Tuning a minibinder against a Haloarcula transcription regulator

An arginine on one of the target's helices lay beneath a tyrosine, an aspartate and a valine of the starting binder, offering both a positive charge and a long side chain to lean against. The target was a transcription regulator from Haloarcula, possibly a single domain of it, and the binder was an 87-residue minibinder. All the structures and binding effects described here came from prediction, with no laboratory measurement behind them.

Target sequence: MTKESDALCATEKEIMHATHRALVNSGYAALSISRIADELDKAKSTIYHYYDSKDALLLQFLRFTVDRFEATINTSIGDDPKEDLNHIIRTLLPSQLTEEKRQLYCVLVTLSPQALERAIFREQFTEIDTRLATIIEKTVRRGVEADVFRDVDPTHAAEHILATIKGTMYGRLTTNREAATAAAKASLFSYIDSHLVS

Starting binder sequence: SKKERKNKKVKKELEKFIEKKAKALEKKVKYSDASKSELYDALVYLRQQLESGIFMEVGILTEKTAKELNKLAIKHLKKLRKMIRKR

Predicted starting complex, target first:
Amino acid sequence: MTKESDALCATEKEIMHATHRALVNSGYAALSISRIADELDKAKSTIYHYYDSKDALLLQFLRFTVDRFEATINTSIGDDPKEDLNHIIRTLLPSQLTEEKRQLYCVLVTLSPQALERAIFREQFTEIDTRLATIIEKTVRRGVEADVFRDVDPTHAAEHILATIKGTMYGRLTTNREAATAAAKASLFSYIDSHLVS
Amino acid sequence: SKKERKNKKVKKELEKFIEKKAKALEKKVKYSDASKSELYDALVYLRQQLESGIFMEVGILTEKTAKELNKLAIKHLKKLRKMIRKR
Repeated sequence: MTKESDALCATEKEIMHATHRALVNSGYAALSISRIADELDKAKSTIYHYYDSKDALLLQFLRFTVDRFEATINTSIGDDPKEDLNHIIRTLLPSQLTEEKRQLYCVLVTLSPQALERAIFREQFTEIDTRLATIIEKTVRRGVEADVFRDVDPTHAAEHILATIKGTMYGRLTTNREAATAAAKASLFSYIDSHLVS
Repeated sequence: SKKERKNKKVKKELEKFIEKKAKALEKKVKYSDASKSELYDALVYLRQQLESGIFMEVGILTEKTAKELNKLAIKHLKKLRKMIRKR
């Protein structure tokens, strides 16, 4: 079961924060319902009252994380569409990751194969992608409307940018191709400068 | 209360943490030969660090205090972004 963070009761929010602490302290590989319960200082049964499995809990945790990311981006943009777009790209494809952020991406990558077979996971990943694409699309649209960008299709630009970010982050987490992130970022900035900027 | 004392103590520690980290990047912006691109990347990393620091303490912090600390962090991040842009 997944829902927006504003719809979570107090105990559910405590579980989300405990999950975050357990992830940061122990890493994804060691994450368990027991470790989360320890961070919460409550019995496992408290967690199982709300979530049938670790994966169900982590799916809600991803939604909780995306809600916070969206809020972060919205407080950071609004002045200059090009600068805002560059900032969004740098935020989603950072040159350095804190161990916390790396672990959050590991959760996302580890859960994503379940979307191949399970509709509830596919629905959640669809929502995550849609929310990210919308942030980018709105920024491109502002730039088009302000004549900062050429009269391009904002949806096409957003999907191009998001696909590049997702592919690059997946490769960053699953391979030792360390320079590939920098190359992909340079390519996105070049695309913005050569295809978007008026 | 014990909760109020912990909240105040953690708030002060996080304020010092935020100021220290922001000041370190400010010095880099003013006095290093880093490129704008490198400074913008450093700004994004700083934000990750500040958000992580506050978020880890949400169970101790009141919601009001957590919001105040986030506003302080954002204030520093916006100031630093303007400084980088002017380089």

That arginine was the target's R90. The binder's second helix ran past it, along a loop containing S95, Q96 and T98, and on to a patch formed by H17, H20, F64 and R68. Its third helix reached the target's S76, D80, E83 and H87. Each mutant was made from the best design so far, called the template, and compared with it. All mutations were in the binder.

The first mutant, S37→N, was predicted to weaken binding greatly. S37, on the second helix, had only grazed the target's R90. With asparagine there, the binder could not be placed reliably, so no new contacts were available to explain such a large effect. The starting design remained the template.

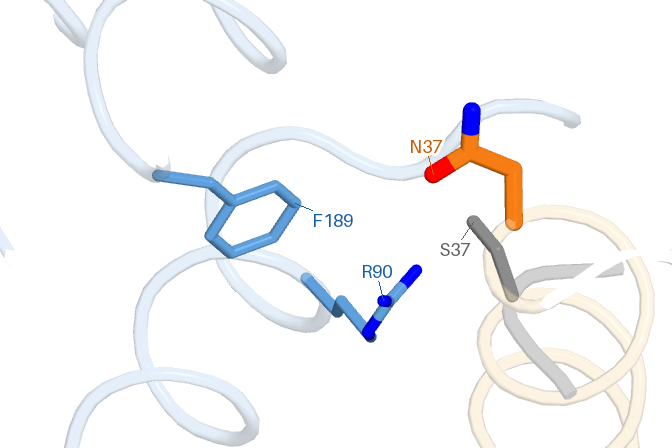
S37→N overlaid on the template's pose near target R90 and F189, with the old side chain gray, the new one orange and target residues blue. Each close-up shows one of several predicted models, with close polar atoms joined by dashes; the text counts only contacts that most of the models share.

With F55→Y, the modelled interaction got stronger. F55, near the end of the second helix, had rested against the target's H17, H20, F64 and R68, whereas tyrosine touched just H17 and R68. Nearby, the binder's V58 backbone gained a hydrogen bond to target R21, and its E63 gained one to H17. Tyrosine keeps the aromatic ring and adds a hydroxyl, which may suit this fairly polar patch. The hydroxyl showed no bond of its own, so the benefit may have come through the neighbours. This mutant became the template.

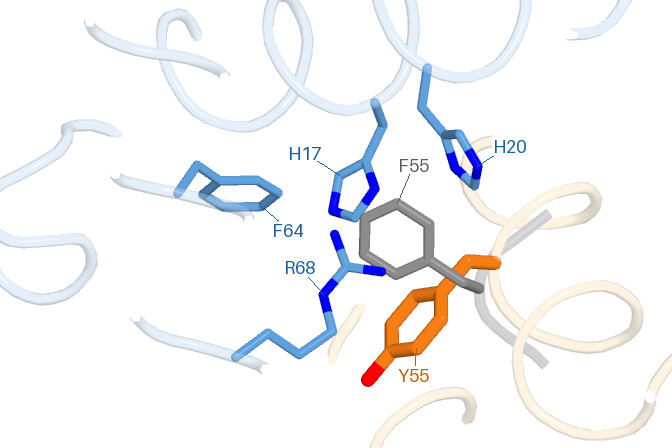
F55→Y beside target H17, H20, F64 and R68.

Y40→H + Y45→L + R81→M weakened the predicted binding. H40 still lay against the target's R90, but L45 reached only Q96, where tyrosine had also covered T98. On the third helix, M81 stayed against H87 but could not reproduce arginine's hydrogen bonds to the S76 and E83 backbones or its salt bridge with D84. Those losses plausibly contributed, though no single mutation could be blamed. The template was unchanged.

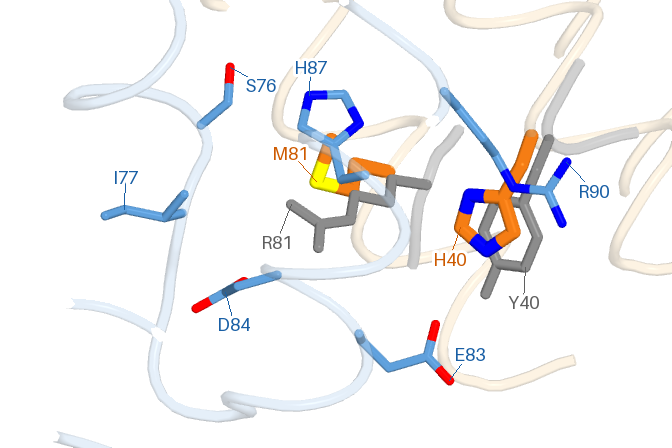
R81→M and Y40→H with target S76, I77, E83, D84, H87 and R90.

Next came S37→D + L43→D + S52→T, which was predicted to strengthen binding. D37 formed a salt bridge with the target's R90, replacing serine's hydrogen bonds in the current template, while the binder's D41 gave up its own bridge to that arginine. Since asparagine at 37 had fared so differently, the negative charge may have mattered. Position 43 made no lasting contact before or after. T52 kept serine's hydrogen bond to target E100 and, with its extra methyl group, also nestled against it.

Elsewhere, the binder's M56 gained contact with target H20, and its N70 and I74 engaged T72, although R81 lost its links to E83 and D84. The credit could not be divided among the three mutations, and all were carried into the new template.

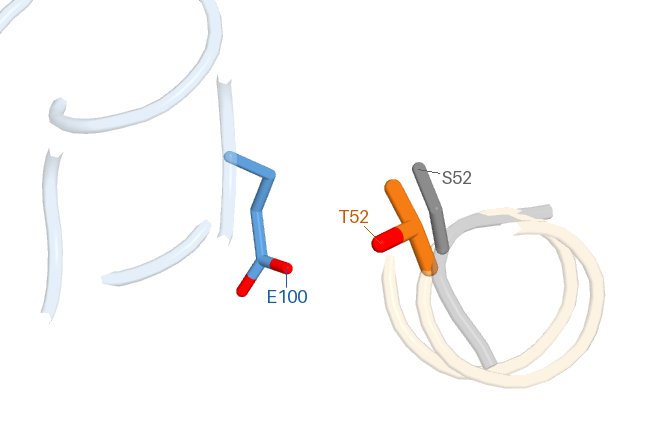
S52→T next to target E100.

G53→A left the modelled interaction essentially unchanged. Neither residue made sustained contact with the target. Alanine generally favors a helix more than glycine does, but that brought no evident advantage here, and the template kept glycine.

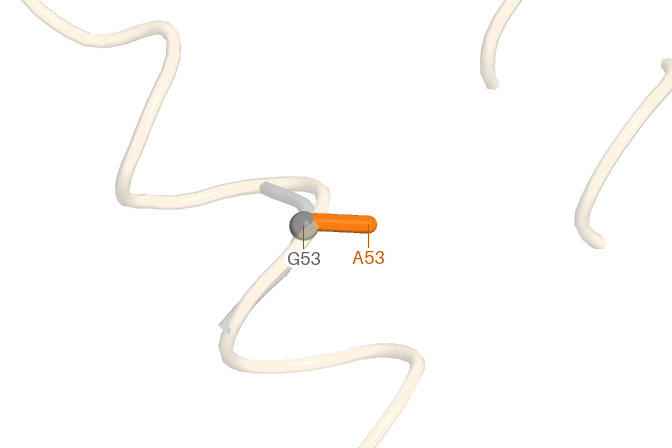
G53→A, with no target residue close enough to be drawn.

For R47→E + Y55→F + I74→N, the modelled interaction became much weaker. R47, in the second helix, had hydrogen-bonded to the target's H87, while the shorter glutamate only skimmed that region. F55 returned to its original contacts. On the third helix, I74 had lain across T72, T75 and S76; asparagine exchanged that coverage for a hydrogen bond to T75, and the binder's N70 lost its bond to T72. Loosening the hold on this stretch of target helix may have been costly. The mutations were dropped.

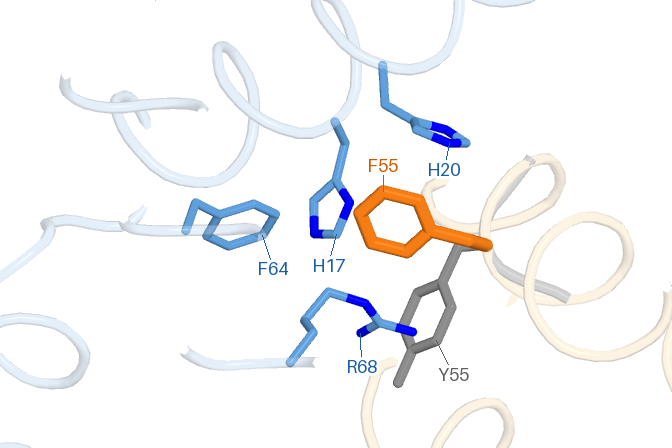
Y55→F among target H17, H20, F64 and R68.

Y55→N, on its own, was predicted to weaken binding sharply. In the template, tyrosine leaned on the target's R68. Asparagine hydrogen-bonded to R68 and E100 and touched H20, but the binder lost the M56 contact with H20, the V58 backbone bond to R21 and the N70 bond to T72. New salt bridges elsewhere did not compensate. The large ring probably helped seat this end of the binder, a reminder that new hydrogen bonds need not make a better design. Tyrosine stayed.

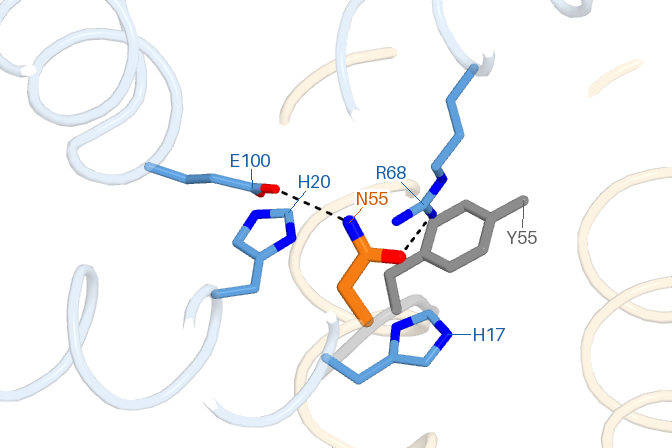
Y55→N with target H17, H20, R68 and E100.

The mutant Q48→L gave a far weaker modelled interaction. Q48, in the middle of the second helix, had hydrogen-bonded to the backbones of the target's Q96 and T98 and to the T98 side chain, while resting against T98 and K101. The leucine mutant had no trustworthy bound arrangement. Leucine is similar in size but lacks the amide, so it probably left the loop's polar groups without a partner. Glutamine was retained.

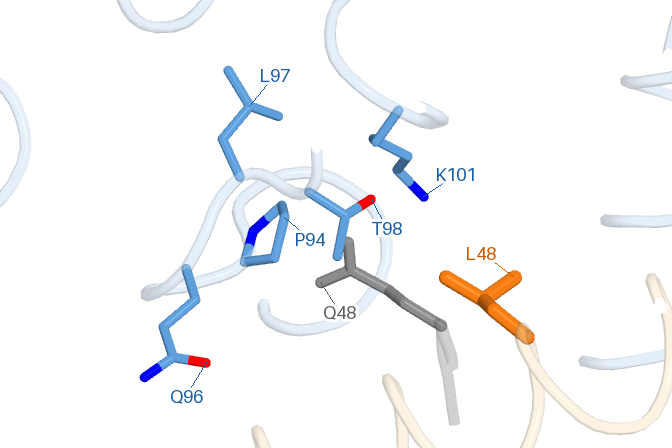
Q48→L near target P94, Q96, L97, T98 and K101.

Y55→D + E63→M + K82→E also produced a large drop in predicted binding. D55 formed a salt bridge with the target's R68 and touched H17, yet the binder's T52 lost its hydrogen bond to E100, M56 left H20, and N70 lost its bond to T72. Positions 63 and 82, on the third helix, were marginal to the interface before and after. The pattern resembled that of asparagine at 55 and suggested that a complementary charge could not replace the ring, though the other mutations may have contributed. None was kept.

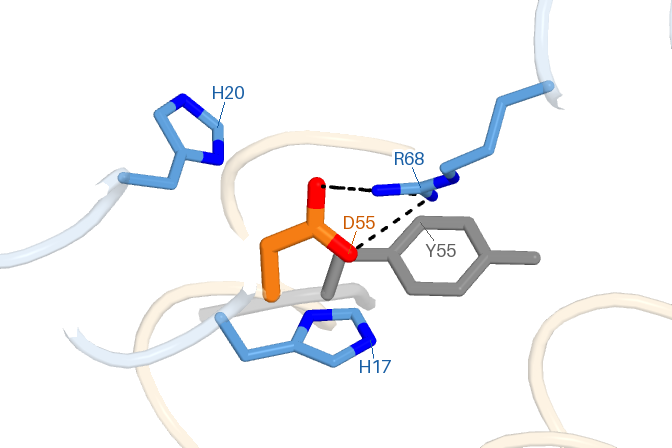
Y55→D facing target H17, H20 and R68.

After T52→E, predicted binding was about the same. Glutamate still lay against the target's E100, but it gave up threonine's hydrogen bond and brought two negative charges together. The binder's R81 meanwhile gained a hydrogen bond to H87. That may have offset the change, or the flexible glutamate may have eased the repulsion. The template kept threonine.

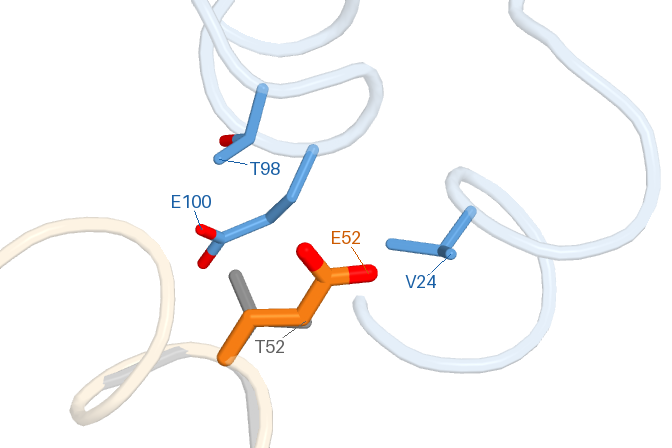
T52→E alongside target V24, T98 and E100.

Combining Q48→L + V58→E + E63→F made the modelled interaction far weaker, and the binder's position became uncertain. Besides removing the amide at 48, this mutant altered V58, a loop residue that had touched the target's H17, and the peripheral E63. Leucine at 48 had already had a comparable effect alone, so little could be learned about its companions. The template stood.

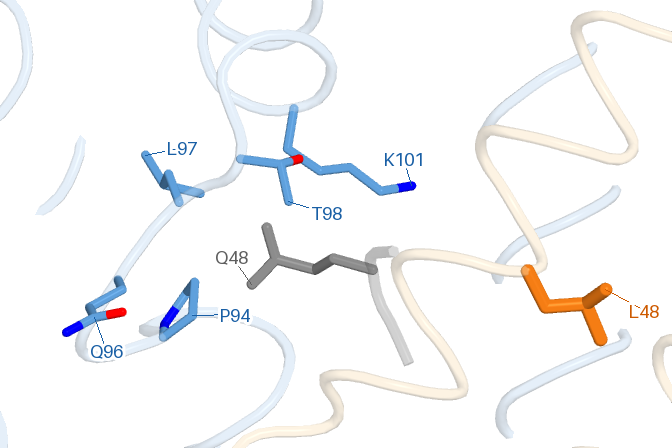
Q48→L superimposed on the template's pose, with target P94, Q96, L97, T98 and K101.

Y45→F + Y55→F + V58→A was predicted to weaken binding substantially. F45 preserved the contacts with the target's Q96 and T98, and F55 regained its earlier neighbours. A58 still touched H17, but its backbone no longer bonded to R21. Farther away, the binder's N70 lost its bond to T72 and I74 slipped off T72 and S76. These conservative-looking mutations may together have shifted how the binder sat, and they were discarded.

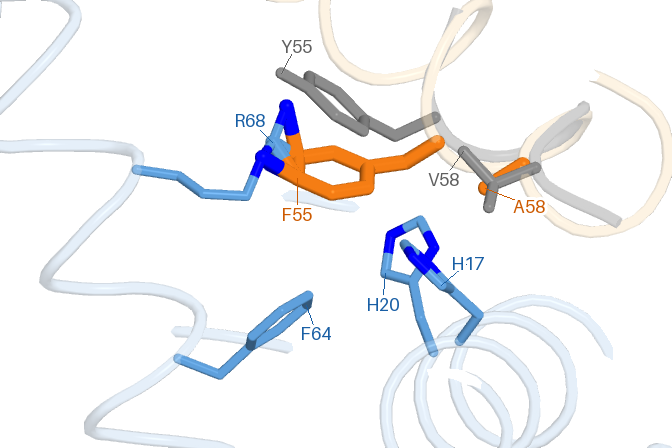
Y55→F and V58→A with target H17, H20, F64 and R68.

With V44→G + E51→M + E63→R, the modelled interaction got much weaker. V44 had pressed against the target's R90, and E51 had formed salt bridges with R68 and K101. No dependable complex emerged for the mutant. Glycine removes the side chain and can loosen a helix, while methionine cannot pair with positive charges, so either could have been responsible. The charge reversal at the outlying position 63 could not be judged separately. The template was kept.

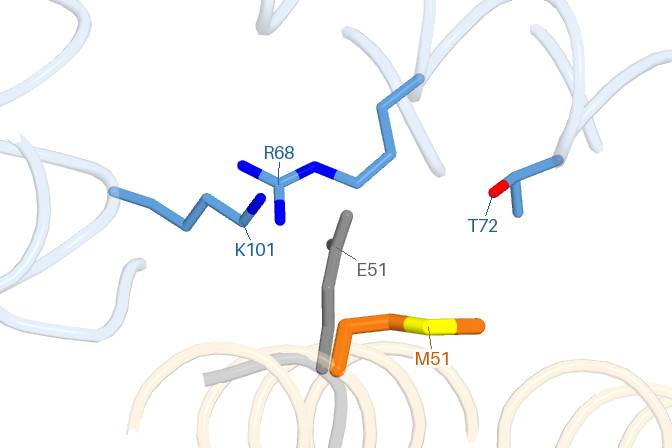
E51→M placed on the template's pose near target R68, T72 and K101.

On the third helix, K78→Q + R81→F + R85→D weakened predicted binding considerably. K78 and R81 had hydrogen-bonded to the backbones of the target's T75 and S76, respectively. Q78 merely brushed those residues, and F81 retained only the contact with H87. R85 had formed a salt bridge with D80, whereas D85 put a negative charge near E83. This acidic edge of the target seemed to prefer long, positive side chains, so the template's lysine and arginines stayed.

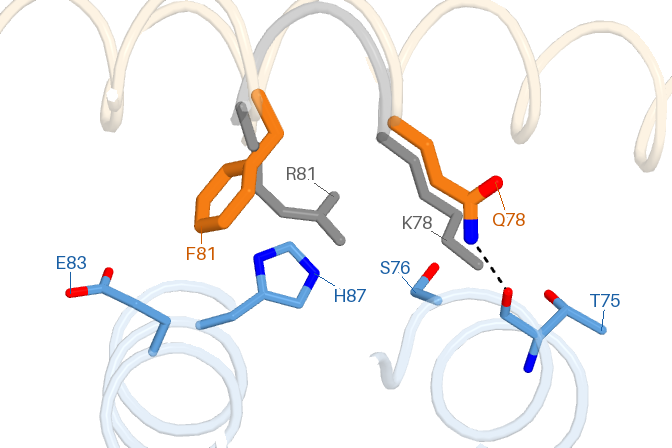
K78→Q and R81→F beside target T75, S76, E83 and H87.

The modelled interaction for Y45→D + E51→D + Y55→F was far weaker. D45 scarcely reached the target loop that tyrosine had covered. The shorter D51 kept the salt bridge to R68, lost the one to K101 and sat near the like-charged E100, while F55 resumed its original contacts. The binder's Q48 also lost its bonds to the loop backbone, and D41 its bond to S95. Shortening the side chains around Q48 may have undermined its hold. Nothing was carried forward.

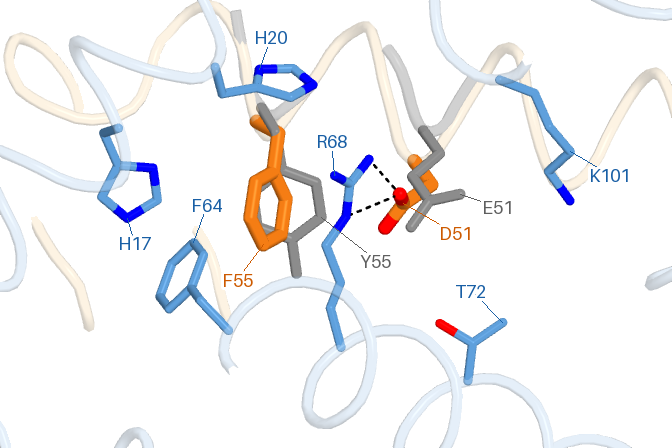
Y55→F and E51→D with target H17, H20, F64, R68, T72 and K101.

D41→L + E63→M + R81→W was predicted to weaken binding greatly and yielded no credible placement. D41 had hydrogen-bonded to the target's S95 and formed a salt bridge with K185, and leucine can do neither. Tryptophan at 81 removed the arginine that had reached the S76 backbone, while E63 had made only glancing contacts. Losing polar partners on both helices was a plausible cause. The template remained.

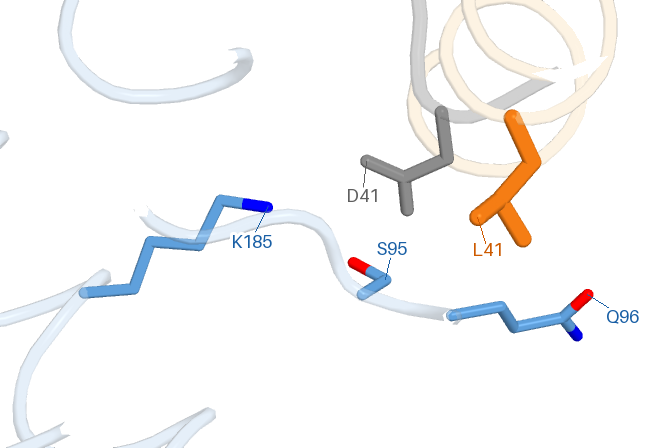
D41→L laid over the template's pose, near target S95, Q96 and K185.

For Q48→W + E51→R + V58→T, predicted binding fell steeply. Tryptophan replaced the loop-binding amide with a bulky ring, and arginine put a positive charge where glutamate had paired with the target's R68 and K101. Threonine roughly preserved the shape of V58. Crowding and repulsion were both possible, but the complex was too uncertain to show either. These mutations were set aside.

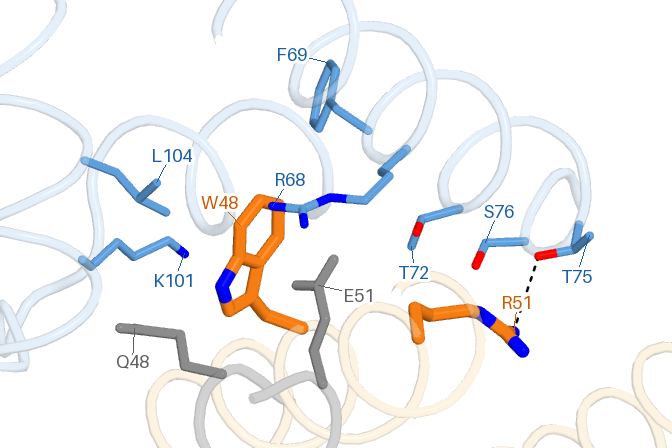
Q48→W and E51→R with target R68, F69, T72, T75, S76, K101 and L104.

Q48→F + V58→P + R85→Q made the modelled interaction much weaker, again without a reliable bound structure. Phenylalanine could not supply glutamine's hydrogen bonds to the target loop. Proline may have constrained the binder loop whose backbone had bonded to R21, and glutamine removed the charge that had paired with D80. The result fitted the other replacements of Q48 without isolating that position. The template was retained.

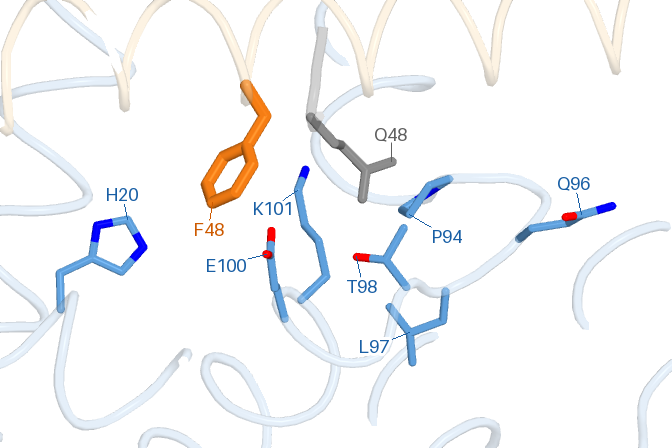
Q48→F among target H20, P94, Q96, L97, T98, E100 and K101.

The best design overall was therefore the template carrying S37→D + L43→D + S52→T + F55→Y. Its interface was modelled with confidence, and it was predicted to bind far more strongly than the starting design.

Final binder sequence: SKKERKNKKVKKELEKFIEKKAKALEKKVKYSDASKDELYDADVYLRQQLETGIYMEVGILTEKTAKELNKLAIKHLKKLRKMIRKR

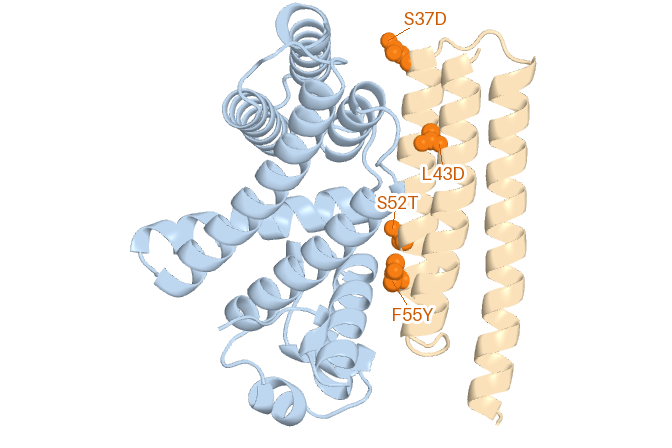
The final complex, with the target pale blue, the binder pale orange and the side chains that differ from the start shown as orange spheres.

For this target, the predictions favored a binder with glutamine at 48, hydrogen-bonding to the target's Q96 and T98, and tyrosine at 55 against R68. These positions had the clearest evidence, from single mutations. Hydrophobic replacements at 48 and small polar ones at 55 were strongly disfavored, and phenylalanine at 55 was a poorer choice than tyrosine.

The remaining preferences rested largely on combined mutations and were less certain. The predictions favored acidic binder residues facing the target's positive charges: D37 at R90, D41 at K185, and the longer E51 between R68 and K101. They favored keeping Y40 and V44 against R90, a ring at 45 over the loop, V58 beside H17, R47 at H87 and I74 across T72, T75 and S76. Long, positive side chains suited 78, 81 and 85, along the helix and acidic edge running from T75 to E83. Position 52 accepted threonine or glutamate, and 53 glycine or alanine. The changes to avoid were asparagine at 37 and those that stripped out or reversed the paired charges, or traded a broad, well-seated side chain for a small polar one.